The chemical problem at this site is that a small hydrophobic patch sits among many charged side chains, both acidic and basic, on helices and adjoining loops. A binder has to cover the nonpolar part while giving partners to the polar groups it takes out of water. The target is a DNA polymerase beta domain protein region from Cyanophyceae, and the binder is an antibody Fv.

Target sequence: MKATVFKTNQSSLGNSMIDQRKILAEVKNFTQELYQDKLDKIILFGSRARGDYRQDSDVDILIVLKNDFHYSQEIEKTSDFIAKLSLNYDMVISRSFTNSFDYRNSKTPFFLNVRREGIIL

Starting design: VH: EVQLVQSGAEVKKPGESLKISCKGSGYTFTKYWIGWVRQMPGKGLEWMGYIMIRYDVSRYSEKFKVQVTISADKSISTAYLQWSSLKASDTAMYYCARLKYDKGSPPYIDVWGQGTLVTVSS VL: DIVMTQTPLSLSVTPGQPASISCRSSQSLLYSSGKNYLHWYLQKPGQSPQLLIYEASKRASGVPDRFSGSGSGTDFTLKISRVEAEDVGVYYCMQTYDVPYTFGQGTKVEIK

Folding the sequences together gives this model.
Amino acid sequence: MKATVFKTNQSSLGNSMIDQRKILAEVKNFTQELYQDKLDKIILFGSRARGDYRQDSDVDILIVLKNDFHYSQEIEKTSDFIAKLSLNYDMVISRSFTNSFDYRNSKTPFFLNVRREGIIL
Amino acid sequence: EVQLVQSGAEVKKPGESLKISCKGSGYTFTKYWIGWVRQMPGKGLEWMGYIMIRYDVSRYSEKFKVQVTISADKSISTAYLQWSSLKASDTAMYYCARLKYDKGSPPYIDVWGQGTLVTVSS
Amino acid sequence: DIVMTQTPLSLSVTPGQPASISCRSSQSLLYSSGKNYLHWYLQKPGQSPQLLIYEASKRASGVPDRFSGSGSGTDFTLKISRVEAEDVGVYYCMQTYDVPYTFGQGTKVEIK
Repeated sequence: MKATVFKTNQSSLGNSMIDQRKILAEVKNFTQELYQDKLDKIILFGSRARGDYRQDSDVDILIVLKNDFHYSQEIEKTSDFIAKLSLNYDMVISRSFTNSFDYRNSKTPFFLNVRREGIIL
Repeated sequence: EVQLVQSGAEVKKPGESLKISCKGSGYTFTKYWIGWVRQMPGKGLEWMGYIMIRYDVSRYSEKFKVQVTISADKSISTAYLQWSSLKASDTAMYYCARLKYDKGSPPYIDVWGQGTLVTVSS
Repeated sequence: DIVMTQTPLSLSVTPGQPASISCRSSQSLLYSSGKNYLHWYLQKPGQSPQLLIYEASKRASGVPDRFSGSGSGTDFTLKISRVEAEDVGVYYCMQTYDVPYTFGQGTKVEIK
């Protein structure tokens, strides 16, 4: 039996990119409303920022806050929204936090890669 | 005219459940947060928490986190404060409050409900 | 939690005389935007609270210009240039810099 390949890579990627754009727009809007003046920027990173992702790859978000914060509190503040959004799109959406100073100045491989490859929302 | 209209006074016994309401009118309900403020008899104001209406996301002060549920029904522009098991110490006036927020600006309460008196006694 | 401390807790004023209420926070309420996350409310007898001043110094719509707010960082003041009978009630400062939001203890203003 021949595999049906009439569904083009463009069509499959197009649907995935539409969902990704909607997810990123909702993340941006929610995060801006939640953090307001305390928010520096929001960054897509990882495979989806590089363009080498699979359809089931995580949507990896870095939230940059202007000042220091308590990581567990920020996770708690965003958990209900992230869970609802992940369920709505049937995708794994993960978020991480840093402050502006570390984002700009840290020399760890993670931050070097995020600064080079990340997409600011 | 922007208004927050709360449900009427309640007299309850310890252990009973209760859900009080706050209906917003004269504005786009989803563009604001709704907060809840407690005022115990003869005391000052205490912040309980709020709900981001657009996202159906509730956040609580630690003191109230396990004691109450804050929710909303967008289709009827109504927010709720709910107890599963009332205590005598829950006797208070409860206000709903509309929080105005803009990017880059402090949030603040710009409209208050008229209050709902809850009396919990044996 | 950010502690808000009001002084005095009670104030008795002759009609037409000025009144001044102080609010101090346990940490700065001034954010990098240059804005203070401090607001003032009045609760008249038997009524719900109402907004008077937001962002430390901005009068809400419909609030008479005899009310003014000032201060920045940790120390804030509400002034009433000429107290009228309708100004009786309890005045609260509130911070919205960080959760949980907190109120001062209240300052009861009465007419002599």

All structures and binding effects here come from computation rather than measurement. HC and LC mark the antibody's heavy and light chains, each numbered sequentially rather than by an antibody scheme.

## Design 1: LC 99

As long as V to E at LC position 99 is included, the binder is predicted to outbind the starting design. Valine and glutamate both only graze target K77. An acid near a lysine may be electrostatically helpful, but no salt bridge appears, so the local contacts don't explain the gain. Elsewhere, HC W33 now rests against target L34, and LC Y37 against target D37. This becomes the current lead.

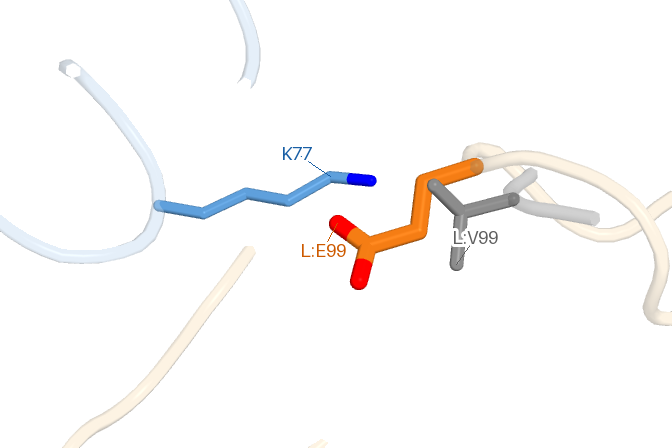
V to E at LC position 99 beside target K77, with the old side chain gray, the new one orange and the target blue. Each close-up shows one of several predicted models, with close polar atoms joined by dashes; some don't hold up in repeat predictions, and the text doesn't count them.

## Design 2: HC 54

With R to K at HC position 54, the binder's predicted hold on the target loosens. Arginine forms a salt bridge with target E33, whereas lysine hardly reaches it. The charge is the same, so the likely difference is arginine's longer reach and its broad, hydrogen-bonding guanidinium group. The current lead keeps arginine.

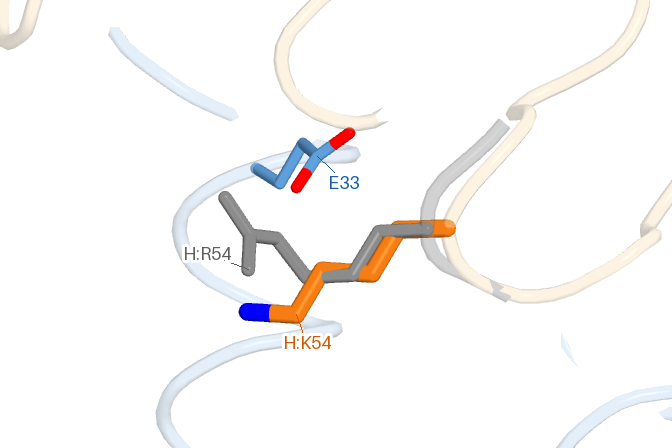
R to K at HC position 54, with target E33.

## Design 3: LC 31

Applied to the current lead, Y to L at LC position 31 is predicted to be neutral for binding. Tyrosine hydrogen bonds to the backbone of target K38 and N67, and lies against both residues and K66. Leucine gives up those bonds and nestles against target D37, K38 and N67. Meanwhile LC E99 gains contact with target K77, and LC Y37 loses its packing on target D37. The changes appear to cancel, and tyrosine stays.

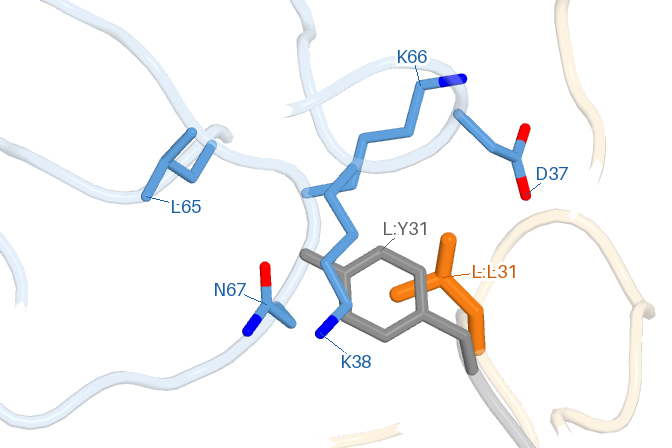
Y to L at LC position 31, with target D37, K38, K66 and N67.

## Design 4: LC 31 and 37

According to the structural model, Y to D at both LC positions 31 and 37 decreases binding. LC D31 loses the tyrosine's contacts and puts a negative charge near target D37. At LC position 37, tyrosine hydrogen bonds to target D37 and covers it and K38, while aspartate makes no lasting contact.

HC W33 also loses target L34. New contacts from LC S32 and S33 to target D37, and from HC Y55 to target N29, evidently don't compensate. Repulsion and lost packing are both plausible causes, but the pair cannot separate them. Neither substitution is kept.

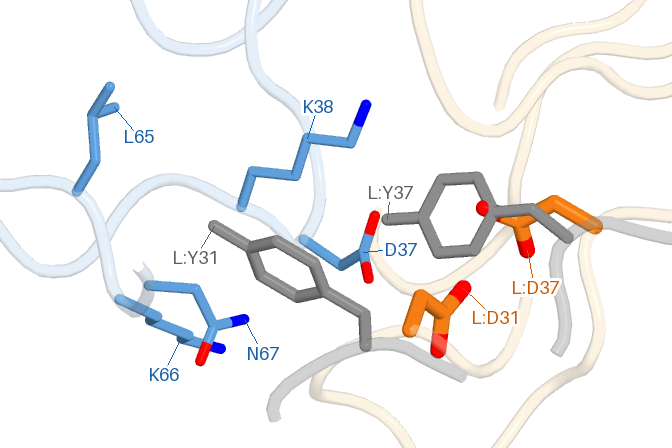
Y to D at LC positions 31 and 37, with target D37, K38, K66 and N67.

## Design 5: LC 98

If D to N at LC position 98 is tested, it is expected to come out level with the current lead. In the lead's model, aspartate only skims target K38, Q73 and K77, and asparagine skims just K38. Removing a charge so loosely engaged apparently costs little. The substitution is not carried forward.

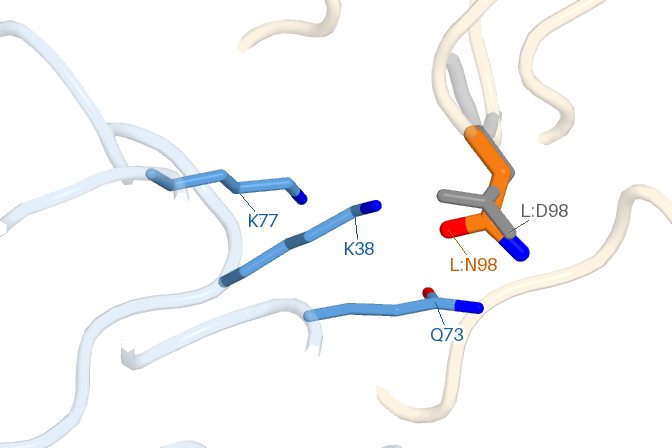
D to N at LC position 98, with target K38, Q73 and K77.

## Design 6: HC 55

Y to R at HC position 55: predicted binding deteriorates sharply versus the current lead. Tyrosine lies against target F30, E33 and F81, and hydrogen bonds to the backbone of target N29 and F30. Arginine exchanges all of this for a salt bridge with target E26.

The disturbance spreads, as HC W33 and M52 lose target L34 and LC Y31 loses its bond to the target K38 backbone. A surface ion pair is probably poor compensation for a ring seated on the hydrophobic patch. Tyrosine stays.

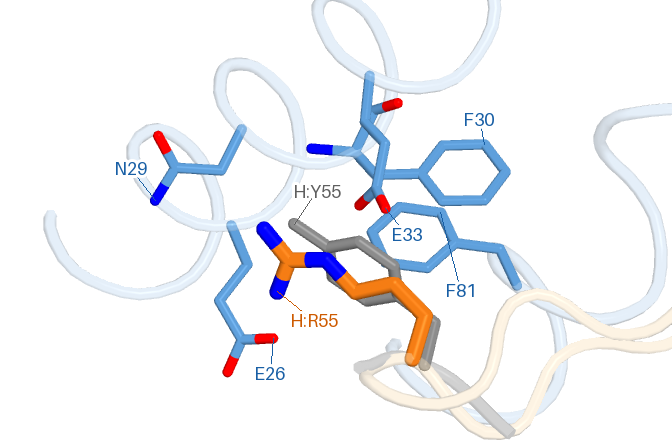
Y to R at HC position 55, with target E26, N29, F30, E33 and F81.

## Design 7: HC 101

As long as it carries Y to I at HC position 101, the binder is predicted to outbind the current lead. Both side chains sit against target E33 and Q36. Isoleucine drops the tyrosine's hydrogen bond to target E33, while HC P107 gains contact with target Q36.

The lost bond may be dispensable because that glutamate has other partners, including HC R54. A more compact side chain may also let this loop, CDR-H3, settle closer. The new lead carries LC E99 and HC I101.

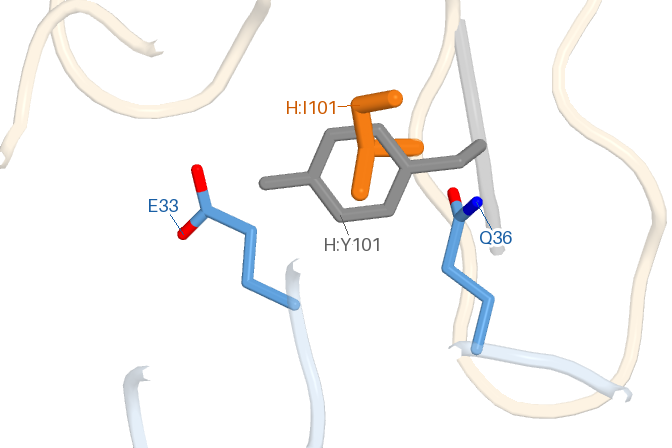
Y to I at HC position 101, with target E33 and Q36.

## Design 8: HC 101 and 103

With I to K at HC position 101 and K to Y at HC position 103, the modelled grip on the target weakens. HC K101 keeps the packing on target E33 and Q36 and adds a salt bridge to that glutamate. HC Y103 leans on target Q32, which the lysine it replaces only brushes. HC R59 gains a hydrogen bond to the target E76 backbone, while HC P107 loses target Q36.

These contacts don't readily explain the decline. Stripping water from the new lysine could cost more than its salt bridge returns, but neither substitution is isolated. Both are dropped.

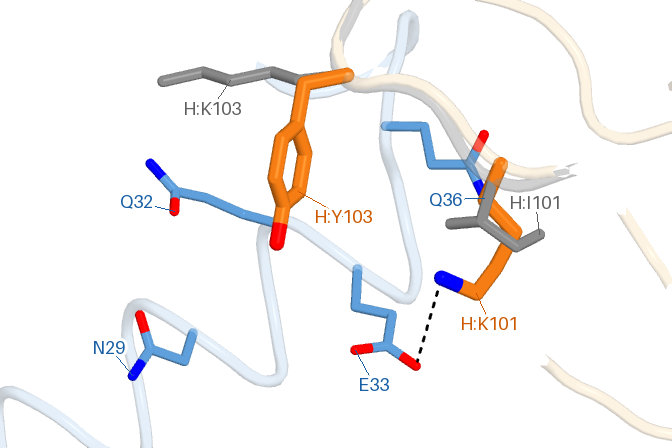
I to K at HC position 101 and K to Y at HC position 103, with target N29, Q32, E33 and Q36.

## Design 9: HC 55

Applied to the current lead, Y to V at HC position 55 is predicted to be severely detrimental to binding. Tyrosine spans target F30, E33 and F81 and bonds to the F30 backbone. The valine variant cannot be placed reliably on the target, so its contacts are unknown. Taken with the arginine result, this suggests that neither hydrophobicity nor length alone replaces a flat ring tipped with a hydroxyl. The lead is unchanged.

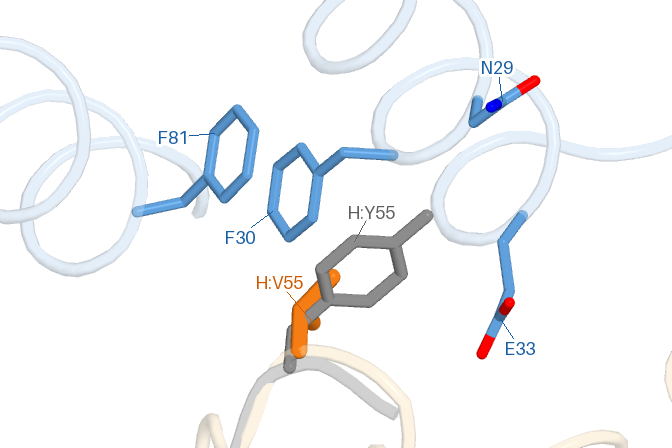
Y to V at HC position 55, laid onto the earlier design's pose, with target N29, F30, E33 and F81.

## Design 10: LC 31

According to the model, Y to E at LC position 31 leaves binding essentially unaffected. In this lead, tyrosine contacts target K38, K66 and N67 and bonds to the N67 backbone. Glutamate lies against target D37 and K38, forming a salt bridge with that lysine and a hydrogen bond to target N67. HC I101, however, loses contact with target E33. As with leucine, one workable arrangement seems to replace another, and the lead stands.

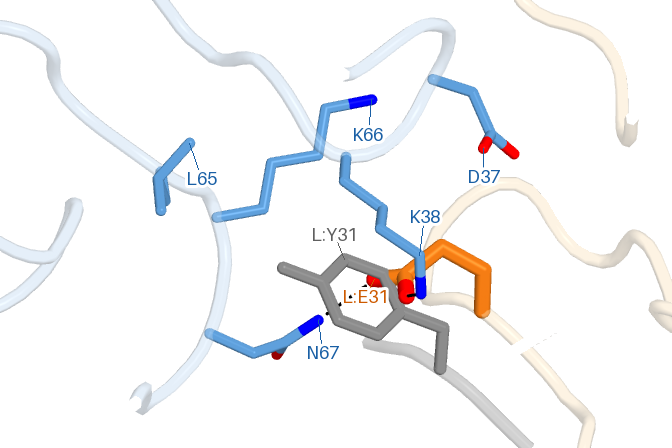
Y to E at LC position 31, with target D37, K38, K66 and N67.

## Design 11: HC 50 and 107

If Y to R at HC position 50 and P to L at HC position 107 are tested together, the prediction is a near tie with the current lead. Either residue at HC 50 scarcely meets target L34, and leucine covers target Q36 as proline does. HC K65 gains a salt bridge with target E76, and LC S32 a hydrogen bond to target N67, without a net benefit. The substitutions may each be neutral or may offset one another. Neither is kept.

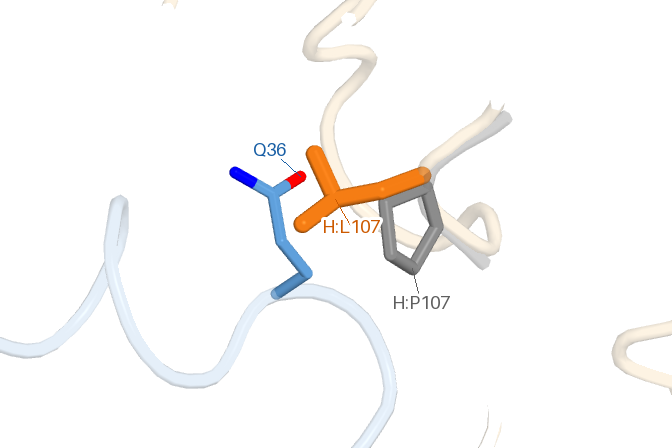
P to L at HC position 107, with target Q36.

## Design 12: HC 104 and LC 31

G to D at HC position 104 plus Y to T at LC position 31: predicted binding improves over the current lead. HC D104, like the glycine, stays at the fringe of target Q36 and D37. LC T31 gives up the tyrosine's contacts with target K66 and N67, but hydrogen bonds to target D37 and fits against it and K38.

Around them, HC K103 makes a backbone-to-backbone hydrogen bond with target D37, LC K35 meets that same residue, and LC S33 bonds to target K66. The smaller threonine may let the loops close in, or replacing glycine may steady CDR-H3. Credit belongs to the pair, and both enter the lead.

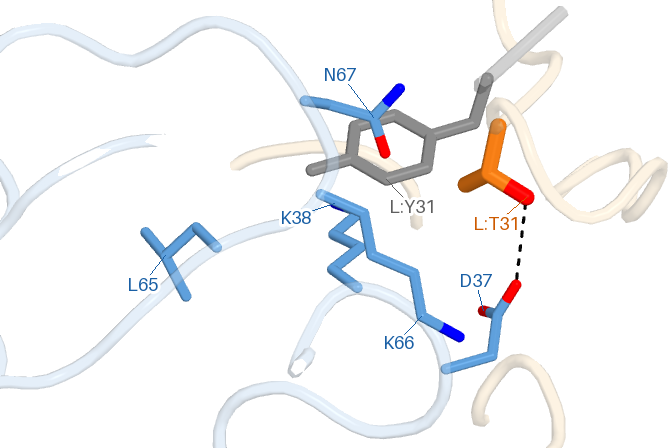
Y to T at LC position 31, with target D37, K38, K66 and N67.

## Design 13: HC 105

With S to N included at HC position 105, the binder is expected to track the current lead closely. Both small polar residues make only glancing contact with target Q36 and D37, so there is probably little to gain or lose. Serine stays.

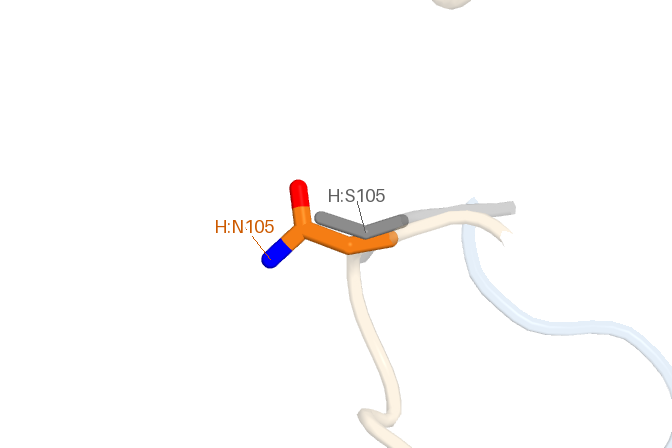
S to N at HC position 105, with no target residue close enough to be drawn.

## Design 14: LC 97

With Y to K at LC position 97, the predicted hold on the target loosens. This residue's backbone hydrogen bond to target K38 survives, but the ring's packing on that lysine disappears, as does that of LC T31. The ring likely offers the lysine's aliphatic stem a better surface than another flexible, positive side chain does. Tyrosine is retained.

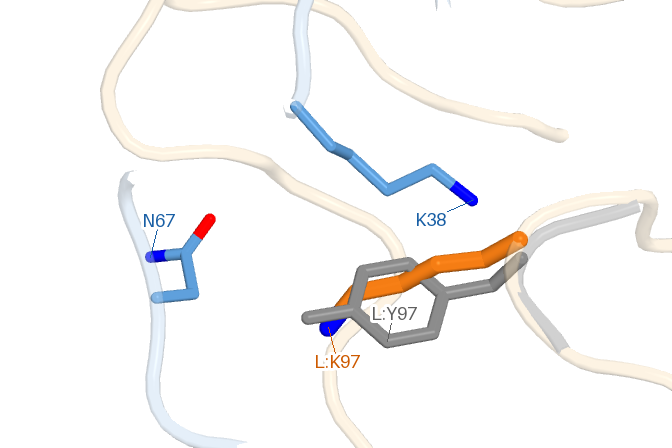
Y to K at LC position 97, with target K38 and N67.

## What the predictions favor

The best overall is design 12, predicted to bind far better than the start and modelled with a confident interface. It carries Y to I at HC position 101, G to D at HC position 104, Y to T at LC position 31 and V to E at LC position 99.

Final design: VH: EVQLVQSGAEVKKPGESLKISCKGSGYTFTKYWIGWVRQMPGKGLEWMGYIMIRYDVSRYSEKFKVQVTISADKSISTAYLQWSSLKASDTAMYYCARLKIDKDSPPYIDVWGQGTLVTVSS VL: DIVMTQTPLSLSVTPGQPASISCRSSQSLLTSSGKNYLHWYLQKPGQSPQLLIYEASKRASGVPDRFSGSGSGTDFTLKISRVEAEDVGVYYCMQTYDEPYTFGQGTKVEIK

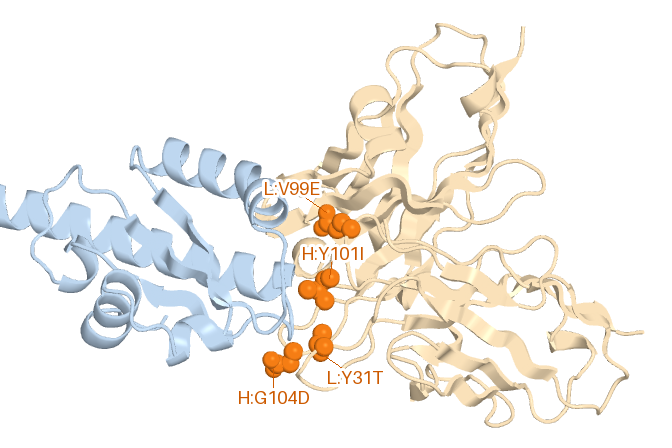
The whole final complex, with the target pale blue, the binder pale orange and side chains that differ from the start as orange spheres.

On the helices, the predictions favor tyrosine at HC 55 over target F30 and F81, and arginine at HC 54 paired with target E33. At HC 101, beside that glutamate, compact isoleucine is preferred to tyrosine. HC W33 bonds to target E33, HC M52 and V57 help cover the aromatic patch, and HC D56 and R59 pair with target K84 and E76, though none of these is varied here.

On the loop, target D37 and K38 are held by LC Y37, Y97 and T31. LC 31 is permissive, accepting leucine or glutamate, and threonine is favored there together with HC D104. At the edge, glutamate is preferred to valine at LC 99, while LC 98 and HC 105 tolerate conservative changes.

Above all, the models argue against trading HC Y55 for arginine or valine. They also disfavor lysine at HC 54 or LC 97, paired aspartates at LC 31 and 37, and HC K101 combined with Y103. An added salt bridge is no guarantee of better predicted binding here, especially when it comes at the expense of packing.